Designing a minibinder against a Legionella 2H phosphoesterase protein

The target is the Swiss Army Knife 2H phosphoesterase domain-containing protein from Legionella, possibly one domain of it.

Target sequence: MKTPIITPLKTPKLMEIAAELPLQGTLAMSTNKLVYLDIDNDYIYRLYPLLDLPLIKKPDYFNSGGIGAHISIIYPEEHESLIINQLGNCYYFTVQNFVSAQFEHKTYYALLVKSFPLLQLRQRYGLPDYLNFKGYKISFHITIAKSVQLNC

Starting binder sequence: SELDALLAEASQIYGFDFSEYRGRPTEEQLEKLFDLLAEYYAEQHDRRKLREADDAAERYFRALQQ

Backbone model:
Amino acid sequence: MKTPIITPLKTPKLMEIAAELPLQGTLAMSTNKLVYLDIDNDYIYRLYPLLDLPLIKKPDYFNSGGIGAHISIIYPEEHESLIINQLGNCYYFTVQNFVSAQFEHKTYYALLVKSFPLLQLRQRYGLPDYLNFKGYKISFHITIAKSVQLNC
Amino acid sequence: SELDALLAEASQIYGFDFSEYRGRPTEEQLEKLFDLLAEYYAEQHDRRKLREADDAAERYFRALQQ
Repeated sequence: MKTPIITPLKTPKLMEIAAELPLQGTLAMSTNKLVYLDIDNDYIYRLYPLLDLPLIKKPDYFNSGGIGAHISIIYPEEHESLIINQLGNCYYFTVQNFVSAQFEHKTYYALLVKSFPLLQLRQRYGLPDYLNFKGYKISFHITIAKSVQLNC
Repeated sequence: SELDALLAEASQIYGFDFSEYRGRPTEEQLEKLFDLLAEYYAEQHDRRKLREADDAAERYFRALQQ
């Protein structure tokens, strides 16, 4: 299983604003079977503008019909026919730090988060303590931005 | 003990008697204790205390799973 290259970023203003944002969300499932924690969209609206970086864009899920700001809990490829009994429940999380995560051809800019009850939720369904995203081993996070890929 | 401190704090916050939880609390009692503490700290935006409670919950529950 692959892992992205994680690089902590020194963003004190971003972290200061993040500290003001809600630390709870509501468990939901998308039409594409992503189990996610629905969180305050201000995680994107207030934090993305603080990224003075070239060649980045907001995540696509703010389009019409998108799910907005969220924490992925169980990816669709991690379950086939799970019935999630906890949909609609409230879960807390803590924000750790801000990082870039380098995948083969993409970079994501994300807040790493921790939540033991969300790990317990995964354990209830027989899932490991890490998430499997497209063959990458990752942890809970809030994606704020992603790179525009260059092929050079 | 760390458990005694957590029980005292929960009693101070909620005004409820947690004396039944002393010593060897059940898994259900530990879950309730940590849920109550985390709910309060999250509502207060007390990030340090919420992180401490989350870390403690992980330690206590992982020890039960061994």

All structures and binding effects described here are computed predictions, not experimental measurements.

The first candidate changes the starting binder by H45K/E58M/F61I/R62K, and the predicted effect is strongly negative. In the binder's third helix, E58 and R62 originally form salt bridges with the target's K114 and D129, and E58 and F61 rest against the target's F116. H45, in a binder loop, only grazes the target. Methionine cannot keep the salt bridge and isoleucine has no aromatic face, but the candidate has no reliable placement to inspect, and no single substitution can be blamed.

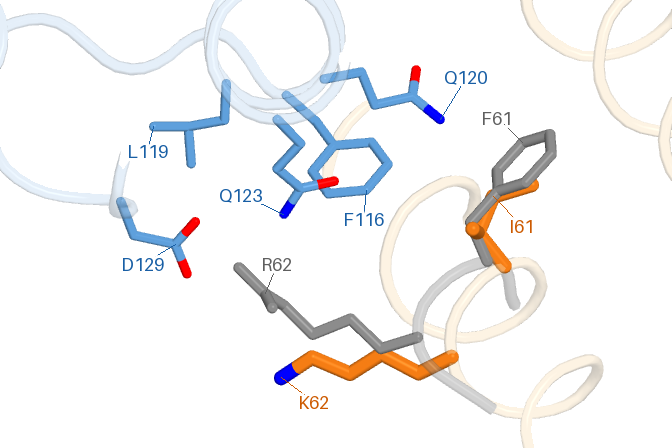
R62K and F61I overlaid on the earlier pose near target F116, L119, Q120, Q123 and D129, with old side chains gray, new ones orange and target residues blue. Each close-up shows one of several predicted models, with close polar atoms joined by dashes; the text follows the consensus of the predictions, so the two can differ.

With E31L/E39H/E58Q/F61Y, the modelled interaction gets much weaker. The binder's E31 and E58 lose the charges that pair with the target's R124 and K114. Position 61 gains a hydroxyl near the target's F116, while E39 hardly reaches the target's Q24 to begin with. Lost charge pairing is a plausible cause, though no dependable pose emerges to support it. The starting binder remains the working design.

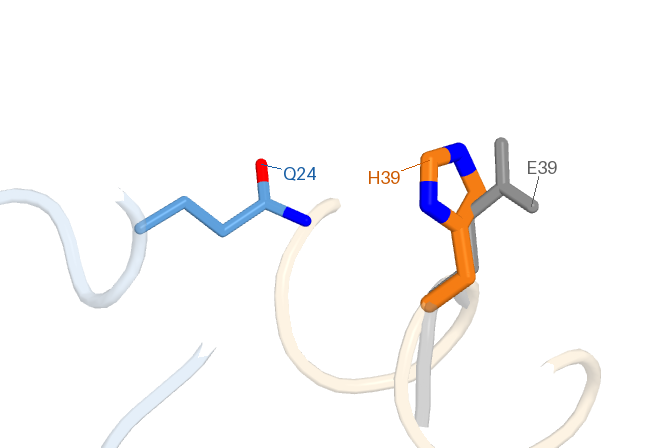
E39H overlaid on the earlier pose beside target Q24.

A42V, in the binder's second helix, makes the candidate more likely to bind, by the model. Alanine lies against the target's Q24, whereas valine meets the ring of the target's Y92. The larger, branched side chain probably gains by reaching an aromatic surface that suits its nonpolar character. V42 is carried into the working design.

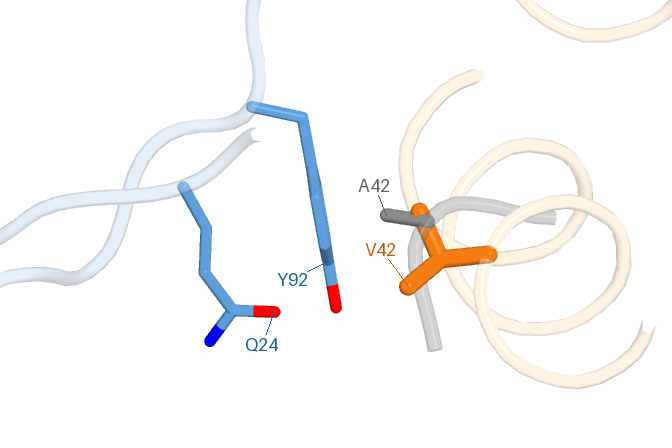
A42V with target Q24 and Y92.

The substitution D55P has a large negative predicted effect. In the working design, D55 forms a salt bridge from the third helix to the target's K114. Proline removes the charge and also lacks the backbone NH that a helix needs for its hydrogen bonding. Either could explain why the model no longer settles on a pose.

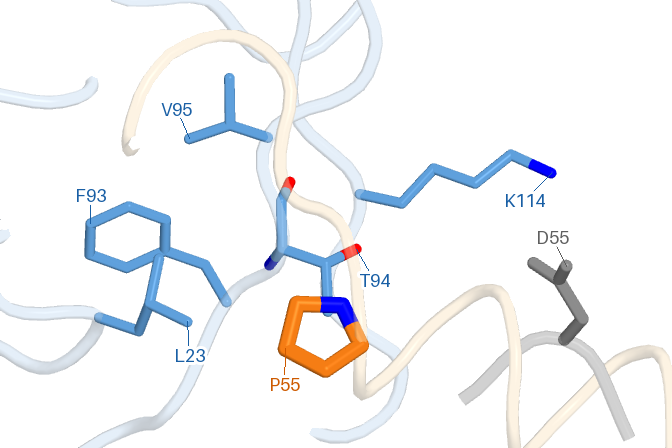
D55P overlaid on the earlier pose near target L23, F93, T94, V95 and K114.

Next comes R47E, which is far less likely to bind, by the model. The binder's R47 lies along the target's A19 and L23 and hydrogen bonds to the backbone of A19 and L21. Arginine suits such a site, with a long stem for packing and a tip that donates hydrogen bonds to carbonyl oxygens. Glutamate is shorter and cannot donate them, which may be why no convincing complex forms.

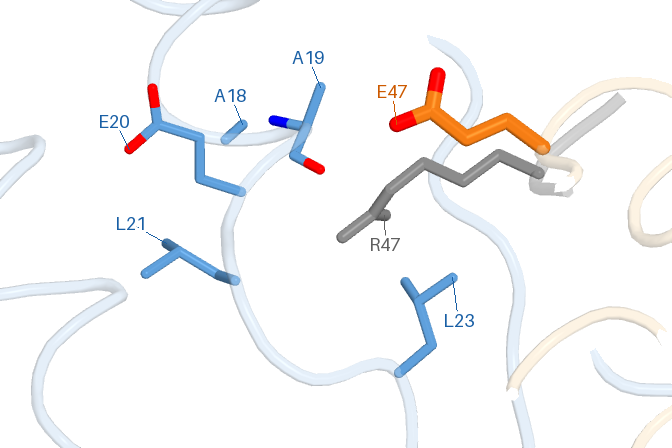
R47E overlaid on the earlier pose near target A18, A19, E20, L21 and L23.

For E27D/E31I/F34Y/R62N, the modelled interaction weakens sharply, leaving the pose uncertain. Before the change, the binder's E27 makes a backbone hydrogen bond to the target's Q120 and a salt bridge with R124, while binder E31 only skims the surface. The binder's F34 covers the target's F116 and P117, and binder R62 pairs with target D129. Shortening an acid, adding a hydroxyl at a nonpolar contact and removing a positive charge could each contribute.

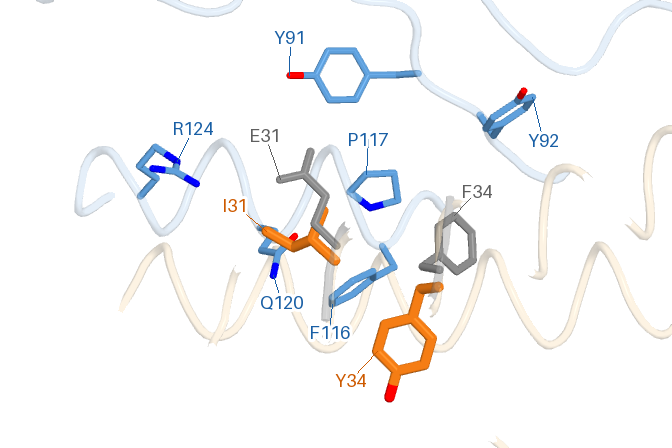
E31I and F34Y overlaid on the earlier pose near target Y91, Y92, F116, P117, Q120 and R124.

F61W leaves the predicted binding essentially unchanged. Like phenylalanine, tryptophan sits against the target's F116, L119, Q120 and Q123, and it adds a hydrogen bond to Q123. Nearby, the binder's E58 gains a salt bridge with the target's K114 but loses its packing against F116. The site evidently has room for the larger ring, and the gains and losses may cancel. The working design keeps F61.

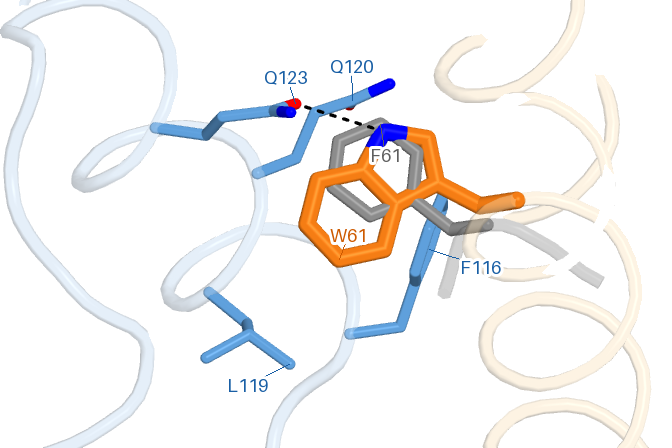
F61W with target F116, L119, Q120 and Q123.

The candidate carrying R51K is about as likely to bind as the working design, by the model. From the third helix, R51 hydrogen bonds to the backbone of the target's V95 and leans on Q96, whereas lysine just brushes T94 and Q96. Losing these contacts costs little, which suggests they are not essential. R51 stays.

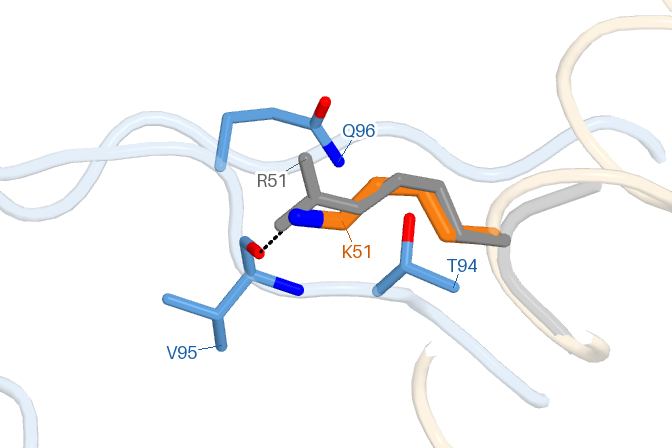
R51K with target T94, V95 and Q96.

With F61H, the predicted effect is strongly positive. Histidine gives up phenylalanine's packing on the target's L119, Q120 and Q123, but stays against F116 and hydrogen bonds to Q120. The pose also shifts. The binder's V42 now reaches the target's Q24, and binder H45 packs against target L23 and hydrogen bonds to the backbone of A19. In exchange, the binder's L30 and F34 leave F116, and binder E27 loses its backbone bond to Q120. A small polar ring suits a site where an aromatic residue adjoins glutamines, although the gain may owe as much to the new placement. H61 joins V42 in the working design.

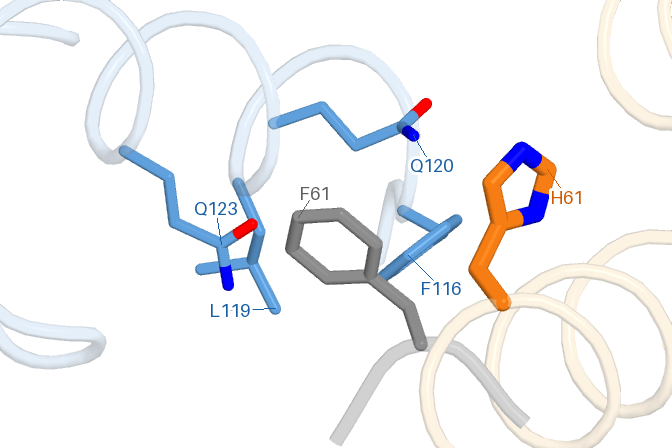
F61H with target F116, L119, Q120 and Q123.

E27D, tested alone, makes the modelled interaction weaker. Neither glutamate nor aspartate holds a steady target contact from this second-helix position, yet the hydrogen bond between the binder's H61 and the target's Q120 disappears. The effect seems indirect, and the contacts do not show how it arises. The working design keeps E27.

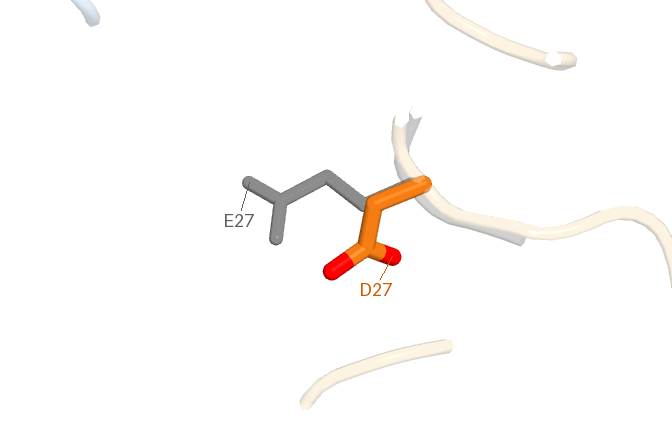
E27D, with no target residue close enough to be drawn.

The combination L50A/A57K/E58Y/H61R is much less likely to bind, by the model, and has no trustworthy pose. The binder's L50 fills a patch formed by the target's L23, Y92 and T94, which alanine is probably too small to cover. The other substitutions all lie by the target's F116, placing long, charged or bulky side chains there and replacing the histidine that bonds to Q120. A cavity and crowding are both plausible, but cannot be separated.

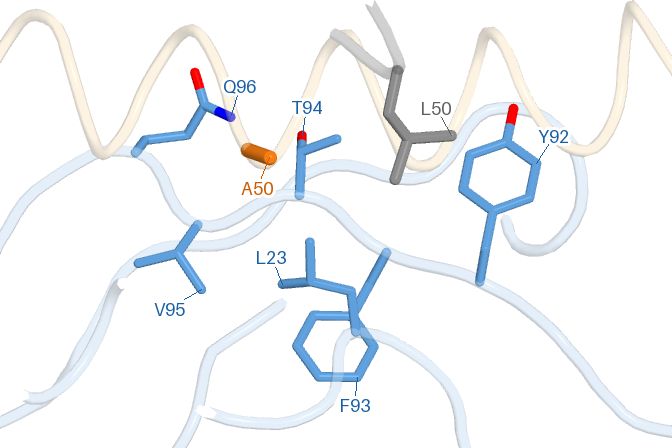
L50A overlaid on the earlier pose near target L23, Y92, F93, T94, V95 and Q96.

For D35M, the predicted effect is neutral. Aspartate at this second-helix position has no lasting contact with the target. Methionine lightly touches the target's Y92 and P117, while the binder's V42 loses its packing on Y92. This looks like an even trade, and the substitution is set aside.

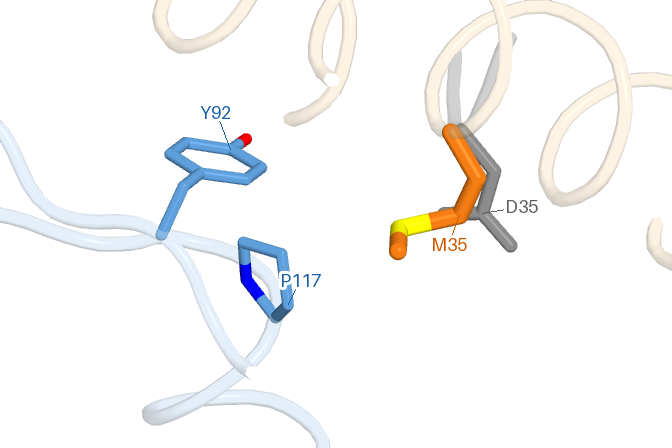
D35M with target Y92 and P117.

The modelled interaction gets far weaker with H45G. In the working design, this binder loop residue rests on the target's L23 and hydrogen bonds to the backbone of A19. Glycine has no side chain to offer and makes the loop more flexible. The model cannot place the candidate with confidence, suggesting that H45 helps hold the current pose or shape the loop.

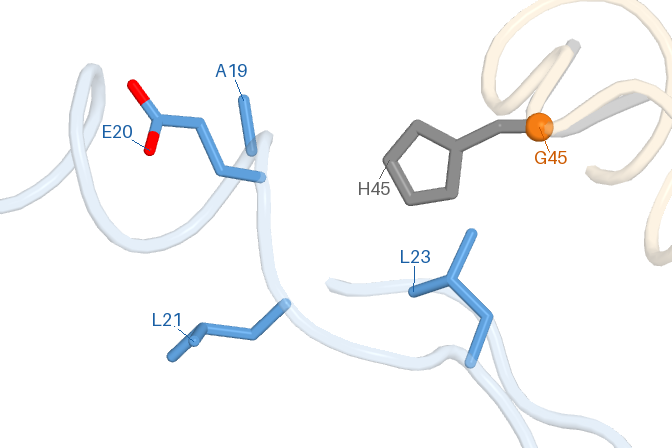
H45G overlaid on the earlier pose near target A19, E20, L21 and L23.

R47P also has a strongly negative predicted effect. Arginine packs on the target's A19 and L23, but proline scarcely reaches them, and the binder's H61 loses its hydrogen bond to the target's Q120. Together with R47E, this suggests that the position needs arginine's reach, and perhaps its positive charge.

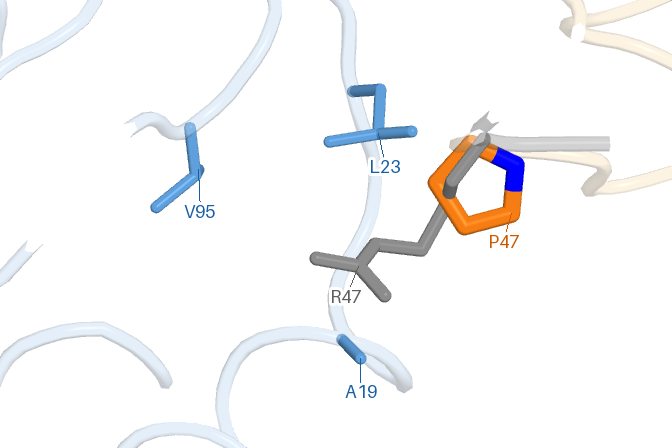
R47P with target A19, L23 and V95.

Under E27D/D35M/E43A/H61W, the modelled interaction gets stronger. The binder's W61 spreads across the target's F116, L119, Q120 and Q123, and hydrogen bonds to Q123 where histidine bonded to Q120. Binder M35 now packs on the target's Y92 and P117, and binder D27 makes a backbone hydrogen bond to Q120. Position 43 has no steady contact before or after. The pose shifts, bringing the binder's L30 and F34 back onto F116 and F34 onto P117, while binder V42 leaves the target's Q24 and binder H45 releases A19 and L23.

Individually, E27D was unfavorable, D35M was neutral, and W61 merely matched phenylalanine in an earlier design, while E43A has no separate test. The substitutions may cooperate to cover more nonpolar surface, but none can take the credit alone. All are carried into the working design.

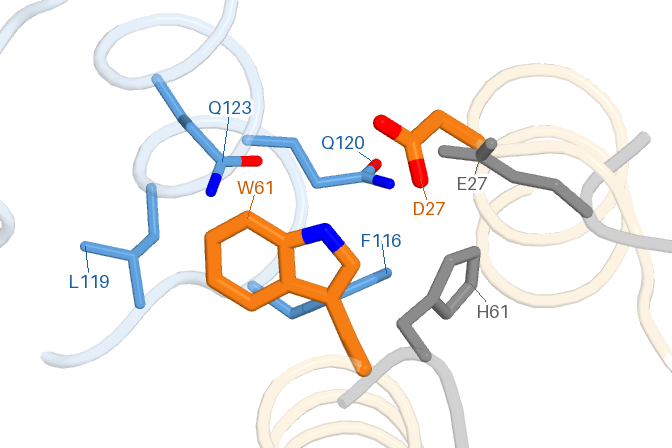
H61W and E27D with target F116, L119, Q120 and Q123.

E2D makes no appreciable difference to the modelled interaction. The position lies in the binder's first helix, and neither acid makes a steady contact with the target, so a neutral result is unsurprising. E2 is retained.

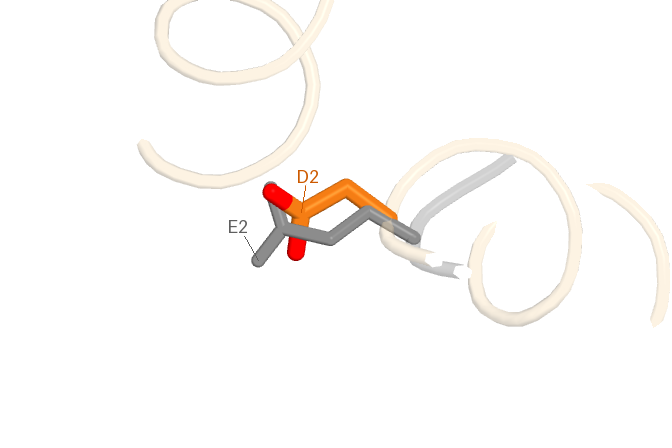
E2D, with no target residue near enough to be drawn.

The best design overall carries E27D/D35M/A42V/E43A/F61W relative to the start. It is far more likely to bind than the starting binder, by the model, and its interface is predicted with confidence.

Final binder sequence: SELDALLAEASQIYGFDFSEYRGRPTDEQLEKLFMLLAEYYVAQHDRRKLREADDAAERYWRALQQ

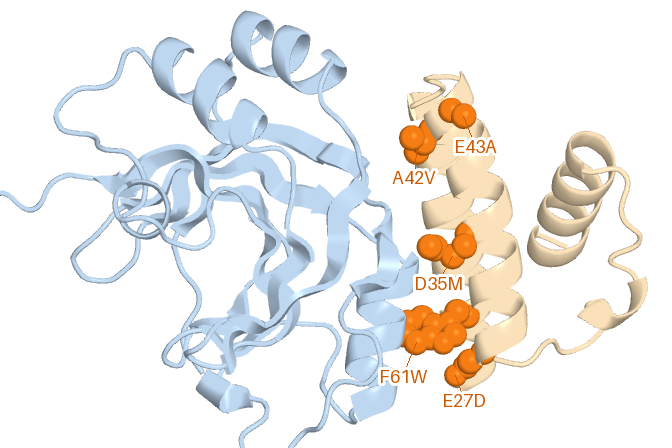
The whole final complex, with the target pale blue, the binder pale orange and side chains that differ from the start as orange spheres.

The predictions favor a binder that covers the target's F116, P117 and Y92 with nonpolar side chains. Binder L30, F34 and A57 gather around F116, while M35, A38 and V42 meet Y92, and L50 covers the target's L23 and T94. At binder position 61, they favor a ring that can both pack on F116 and hydrogen bond to a neighboring glutamine. Histidine does this in one pose and tryptophan in another, so the choice depends on the rest of the design.

Polar contacts surround this packing. The predictions favor arginine at binder position 47, reaching the target's A19, L21 and L23. The final model also has binder D54 hydrogen bonded to the backbone of target F116, binder D55 and E58 paired with target K114, binder E28 with target R124, and binder R62 with target D129, although these pairings were not cleanly tested one by one. Binder position 51 tolerates lysine, and position 2 tolerates aspartate.

The predictions argue against glutamate or proline at binder position 47, proline at 55, and glycine at 45 where the histidine engages the target. Combinations that remove salt bridges or shrink L50 also fare poorly, though the responsible substitutions remain uncertain.